Client: My target is a DUF3291 domain-containing protein from Ignavibacteriota: MPRIAFYTFGILRELPGHPQVQGFYDRLESVFDQVKNSDGFISRNFEPMSDSRANPRFFVKEKHKAAPATLSLWKDLESVCAFAYRGFHGEAFKTRQEWFLKPEWPTYVAWWVEDDHEPTREEASMKLEHIHDHGSSPIAFNFKKPFDATGQPVELDRQLLDLRIKSNESKLNSN

The starting design is a 75-residue minibinder: SVEAQIADLEGQIKAELKKWQDIQEKLEFKVMRLNPEKEEYMKKLMKYAAEYDKAKAEYQKKKKALRDKIAALQA

Predicted structure:
């Protein structure tokens, strides 16, 4: 069965260790725990020695300090959507602007991958650039205009989404 | 039964995946916190990258061995 890749991207205002961005790093461990305990999560892909092609063109080395990004695989749209919208981030939206540059670029993108394909950070960067340049499409999409694995526009299954949200809440409370 | 043996082997693959994912998560957390302007940056990054490569290779080896056993049972 196809799986869904999910890539997040931001440009920090300062380097790790600087007080202005410390709040982001203070929350990082909790976010990692939330991701791995979310219903429908399959795996993370981390590449410690990536080259410059692993960053989308929005990161300019001479201008920007750091660009944390995550790449993960999920069973279905409702699983990753339940994680992305429900998370710890209600209060964090205002605080996020204190840590990150105001985005003039997409901050996330999703796309379908075959069962045996392991997406790379370079592939993810190209997908983020694609949604910026062309908008949501079968190749690269956001949750406002998602697509199914056959490339057709799709609406999220509300019942499945609510089930995933409830399941994720149960796992957080038991920890 | 063959079905029960395959289910057990698939459970072992899931367990190895979780171990690999836990290691990956810990290394990702450590690397994201590194300051590239610090003198020790490259030394720490290379250390974590070596740990990553070793853990990935061990996972891939164990996964292949388990998948080969499943394939033999399905033949």
């Amino acid at each position: 069965m196809p799986r869904i890749a999910f890539y997040t991207f931001g440009i920090l205002r300062e380097l790790p260790g600087h007080p202005q961005v410390q709040g982001f790093y203070d929350r990082l461990e909790s976010v990692f725990d939330q991701v791995k305990n979310s219903d429908g999560f399959i795996s993370r892909n981390f590449e410690p020695m990536s080259d410059s092609r692993a960053n989308p063109r929005f990161f300019v080395k001479e201008k920007h300090k750091a660009a944390p990004a995550t790449l993960s695989l999920w069973k279905d749209l409702e699983s990753v959507c339940a994680f992305a919208y429900r998370g710890f981030h209600g209060e964090a939206f205002k605080t996020r602007q204190e840590w990150f540059l105001k985005p003039e670029w997409p901050t996330y993108v999703a796309w379908w991958v075959e069962d045996d394909h392991e997406p790379t950070r370079e592939e993810a960067s190209m997908k983020l650039e694609h949604i910026h340049d062309h908008g949501s499409s079968p190749i690269a999409f956001n949750f406002k205009k998602p697509f199914d694995a056959t490339g057709q526009p799709v609406e999220l299954d509300r019942q499945l989404l609510d089930l995933r949200i409830k399941s994720n809440e149960s796992k957080l409370n038991s920890n | 039964s063959v079905e029960a043996q395959i289910a057990d082997l698939e459970g072992q693959i899931k367990a190895e995946l979780k171990k690999w994912q836990d290691i990956q998560e810990k290394l990702e957390f450590k690397v994201m916190r590194l300051n590239p302007e610090k003198e020790e940056y490259m030394k720490k990054l290379m250390k974590y990258a070596a740990e990553y490569d070793k853990a990935k290779a061990e996972y891939q080896k164990k996964k292949k061995a388990l998948r080969d056993k499943i394939a033999a049972l399905q033949a």

How does it sit?

Consultant: Its first helix does most of the touching. Binder Q21 and Q24 hydrogen-bond to the target backbone around R44, while E25, E28 and F29 gather around target F32. The binder's loop rests on target L15, and its second helix covers target P48 and M49. All structures and binding outcomes here are computed predictions, not measurements.

Client: Each step is compared with the incumbent, the best design so far. Real talk, is A49F bad news for binding?

Consultant: Yes, predicted binding suffers. Binder A49 sits against target P48 and M49. Phenylalanine also reaches target S50, but binder L45 loses target M49, suggesting that the ring crowds its neighbours. The start remains the incumbent.

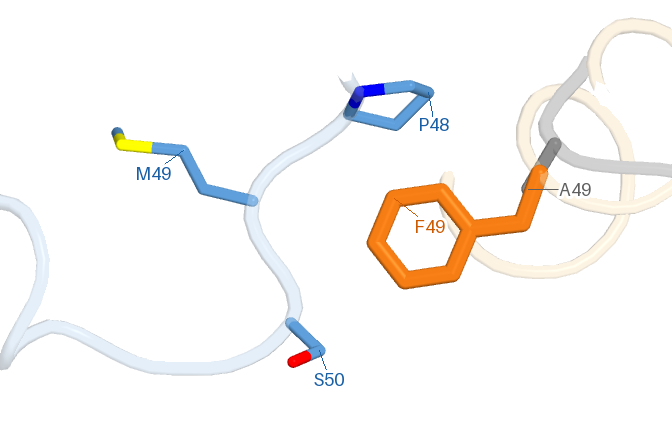
A49F beside target P48, M49 and S50, with the old side chain gray, the new one orange and target residues blue. The close-ups each come from a single predicted structure, whose polar contacts are dashed; only those that persist from model to model count as bonds in the text.

Client: Is the variant with D22L and L27E predicted to be the better binder?

Consultant: No, predicted comparable, so neither mutation stays. Before and after, these positions only graze target K36 and F46, respectively, which may explain the tolerance.

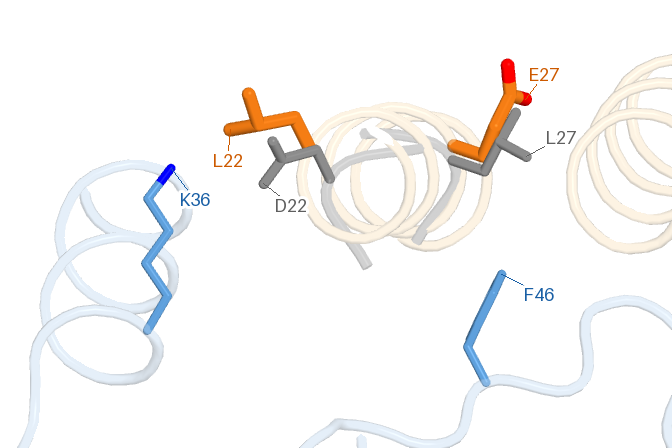
D22L and L27E with target K36 and F46.

Client: Would you expect V31M to loosen the binder's hold?

Consultant: Yes, the modelled hold loosens, so valine stays. Methionine keeps valine's contact with target F46 and adds P48, but binder Q21 and Q24 lose hydrogen bonds to the backbone of target R44 and F46, respectively. The longer side chain may nudge the helix away.

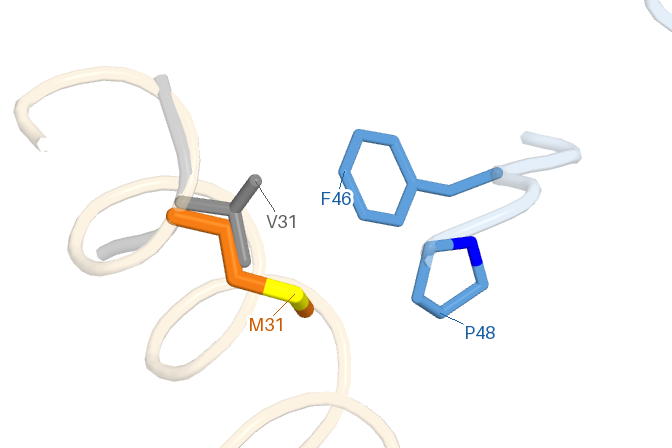
V31M with target F46 and P48.

Client: Tell me whether I23V with Y52H affects binding.

Consultant: It seems to: predicted binding improves, making this the incumbent. Binder position 23 has no steady target contact either way. Histidine keeps tyrosine's hydrogen bond to the target F46 backbone and its contact with P48, though it packs less against F46. The contacts don't explain the gain, and neither mutation can take sole credit.

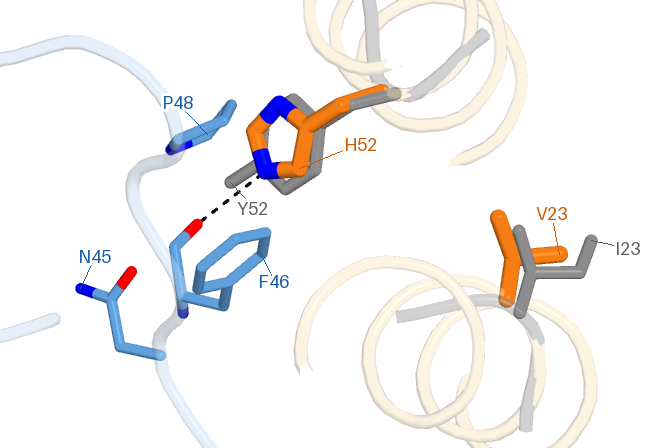
Y52H and I23V with target N45, F46 and P48.

Client: Would you expect A49F to help this incumbent engage the target?

Consultant: No, it is predicted to hinder engagement severely, and is dropped. The ring again adds target S50 to alanine's contacts, and now binder Q24 loses its hold on target R44. Poor results in both backgrounds suggest there is little room here.

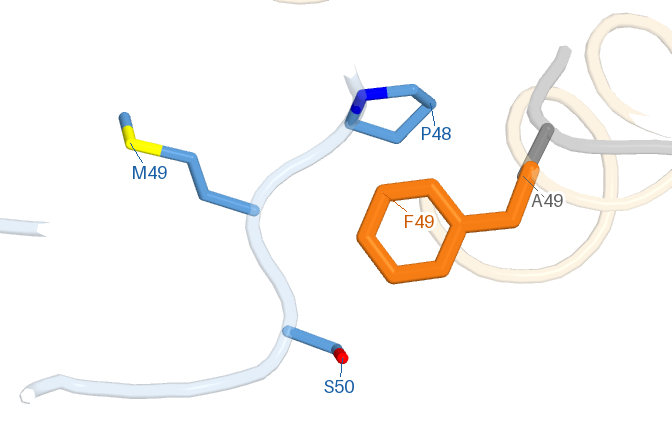
A49F with target P48, M49 and S50.

Client: Is R33I with L34Q bad news for binding?

Consultant: Yes, computed binding suffers, so both are dropped. Binder R33 lies against target Y25 and hydrogen-bonds to its backbone, a bond isoleucine's side chain cannot make. I33 only brushes target P16, and binder position 34 loses its faint touch there. Losing arginine is a plausible cause, but the pair doesn't isolate it.

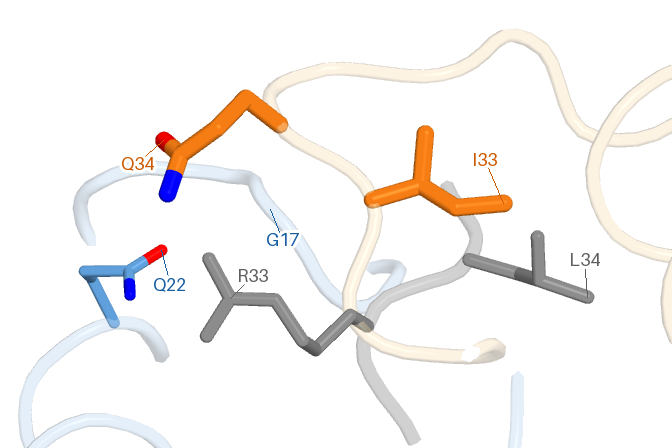
R33I and L34Q near target G17 and Q22, with the old binder laid onto the new pose.

Client: Is the E25A variant predicted to be the better binder?

Consultant: No, predicted comparable, and the incumbent stands. Alanine gives up packing against target F32 and K36 and the K36 salt bridge, but also removes a negative charge near target D33. Those effects may cancel.

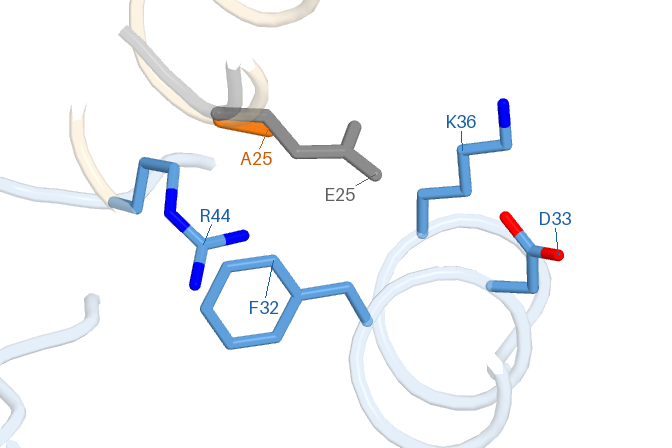
E25A with target F32, D33, K36 and R44.

Client: Would you expect P36E to loosen the hold?

Consultant: Yes, the predicted hold loosens drastically, so proline stays. Binder P36 rests on target L15, whereas the variant cannot be placed reliably on the target. Proline probably both shapes the loop and suits that nonpolar neighbour better than a flexible, charged glutamate.

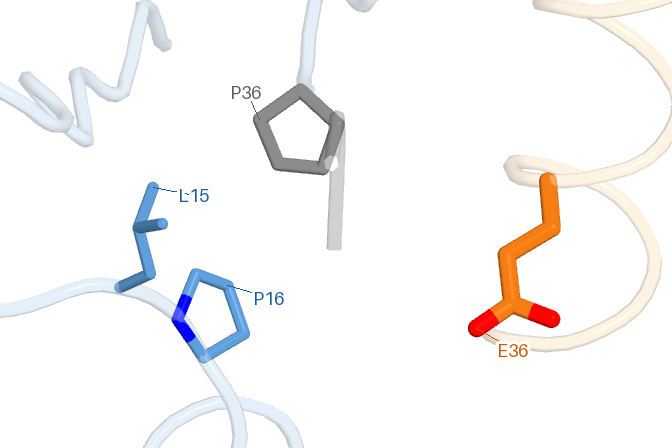
P36E near target L15 and P16, with the variant laid onto the earlier design's pose.

Client: Tell me whether L27V with F29Y affects binding.

Consultant: It doesn't appear to in the predictions, so neither is kept. Binder position 27 still touches target F46, and tyrosine meets target L28, E29 and F32 as phenylalanine does. Both mutations are conservative, which fits.

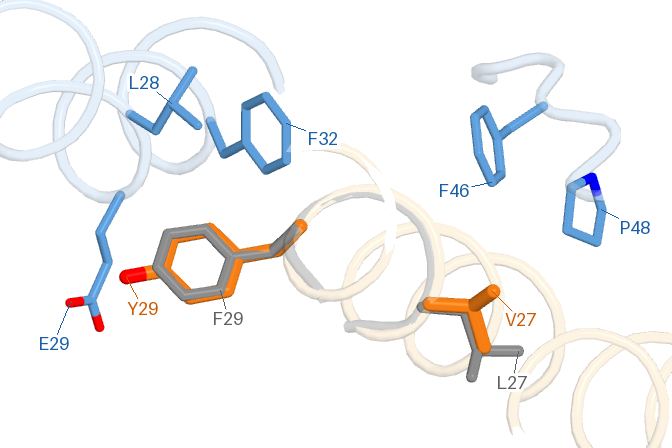
F29Y and L27V with target L28, E29, F32, F46 and P48.

Client: Would you expect L17H with P36K to help engagement?

Consultant: No, the pair is predicted to hinder it greatly, and is discarded. In the incumbent, L17 skims target I42 and P36 meets target L15; the variant has no dependable pose. Losing proline is the natural suspect given P36E, though L17H may contribute.

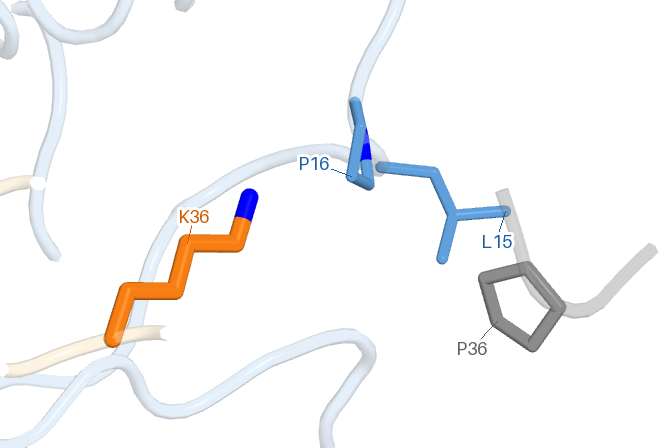
P36K near target L15 and P16, with the variant laid onto the earlier design's pose.

Client: Frankly, is Q24W bad news?

Consultant: Yes, predicted binding suffers badly, so glutamine stays. Its amide hydrogen-bonds to the backbone of target R44 and F46. Tryptophan lies against both without those bonds, and binder Q21 loses its bond to target R44 too. Added bulk apparently cannot replace well-placed polar groups.

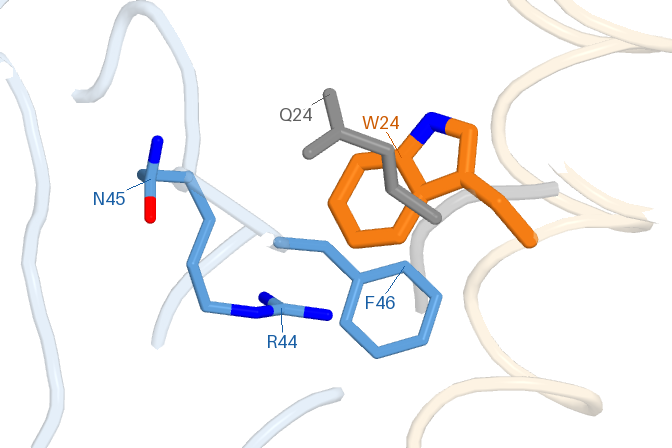
Q24W with target R44, N45 and F46.

Client: Is the E25K variant predicted to be the better binder?

Consultant: No, predicted worse, and it is set aside. Lysine trades the salt bridge with target K36 for one with target D33, leaving its positive charge near K36. Binder Q21 and Q24 also lose hydrogen bonds to the target backbone. Since alanine is tolerated, the harm probably comes from adding lysine more than from losing glutamate.

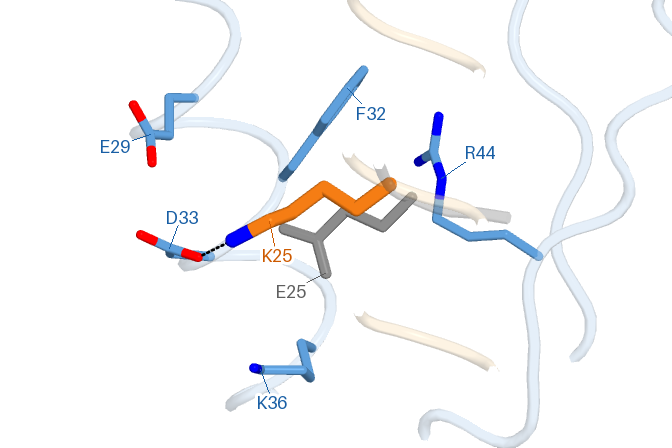
E25K with target E29, F32, D33, K36 and R44.

Client: Would you expect E28V with N35K to loosen the hold?

Consultant: Yes, the modelled hold loosens sharply, and the incumbent stands. Binder E28 touches target F32 and F46 and pairs with R44's positive charge, while binder N35 touches target L15 and hydrogen-bonds to the P16 backbone. The variant yields no trustworthy placement, and either mutation could be responsible.

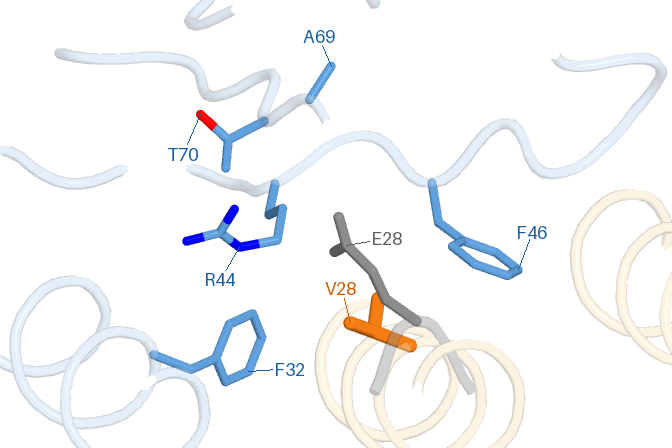
E28V near target F32, R44, F46, A69 and T70, with the variant laid onto the earlier design's pose.

Client: Tell me whether F29I affects binding.

Consultant: It seems to: predicted binding improves, and this becomes the incumbent. Isoleucine meets the same target L28, E29 and F32. Elsewhere, binder D22 gains a salt bridge with target K36, and binder Q24 settles against target N45 and F46. A compact hydrophobic side chain may seat the helix better than either aromatic ring.

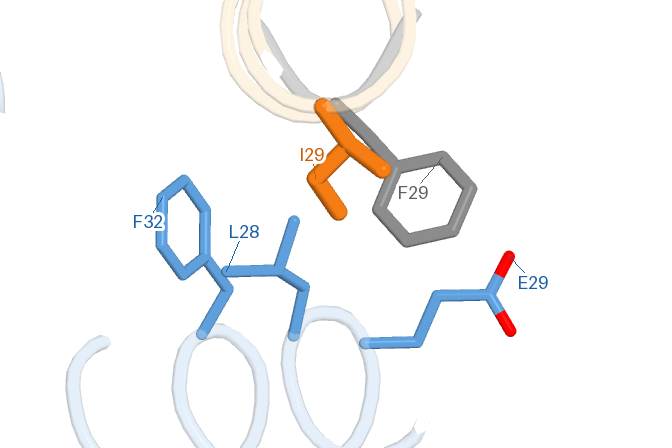
F29I with target L28, E29 and F32.

Client: Would you expect Q21N to help engagement?

Consultant: Yes, it is predicted to help, and is kept. Like glutamine, asparagine touches target S43 and hydrogen-bonds to the R44 backbone, but it adds a bond to the target I42 backbone and contact with F41. Binder L17 now rests on target I42 as well. The shorter amide may let the helix lie closer to this strand.

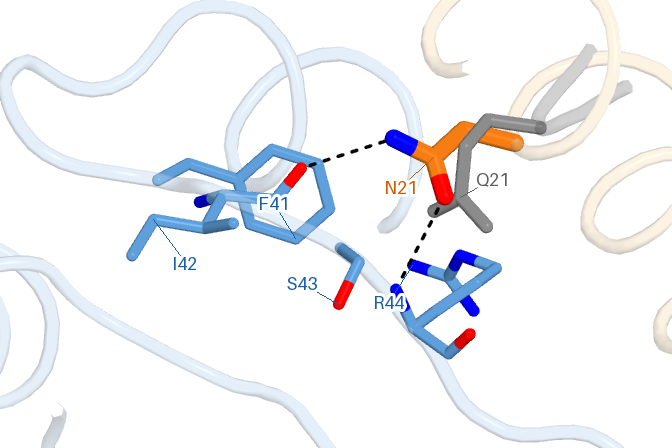
Q21N with target F41, I42, S43 and R44.

Client: Which design comes out best overall?

Consultant: The one carrying Q21N, I23V, F29I and Y52H, predicted to bind far better than the start, with a confidently modelled interface: SVEAQIADLEGQIKAELKKWNDVQEKLEIKVMRLNPEKEEYMKKLMKYAAEHDKAKAEYQKKKKALRDKIAALQA

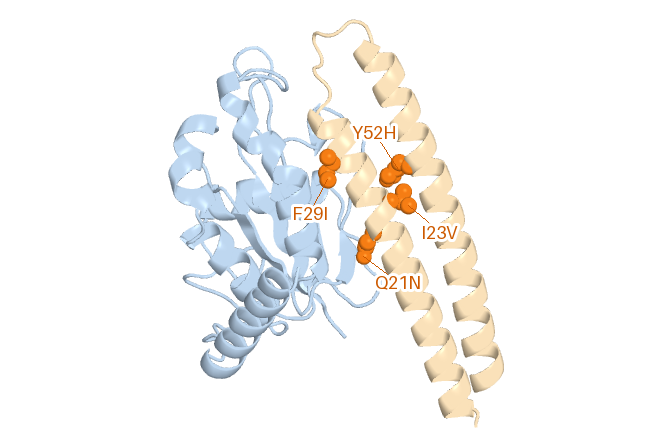
The whole final complex, target pale blue and binder pale orange, with side chains that differ from the start as orange spheres.

Client: So what does this target want from a binder?

Consultant: The predictions favor amides that hydrogen-bond to the target backbone from I42 to F46: asparagine at binder position 21 and glutamine at 24. They favor a compact hydrophobic residue, isoleucine, at binder 29 against target L28 and F32, and small side chains at binder 31 and 49, facing target F46, P48 and M49. Proline at binder 36, against target L15, looks important.

The best design also has E28 paired with target R44, and R33, N35 and H52 bonded to the backbone of target Y25, P16 and F46, though the evidence for those positions comes from paired mutations. Binder positions 22 and 27 appear more forgiving, and 25 accepts alanine.

In the binder, the predictions argue against extra bulk at 24, 31 or 49, lysine at 25 beside target K36, and a charged residue in place of the loop proline. A larger side chain can touch more of this target and still be predicted to bind worse, so check what its neighbours lose.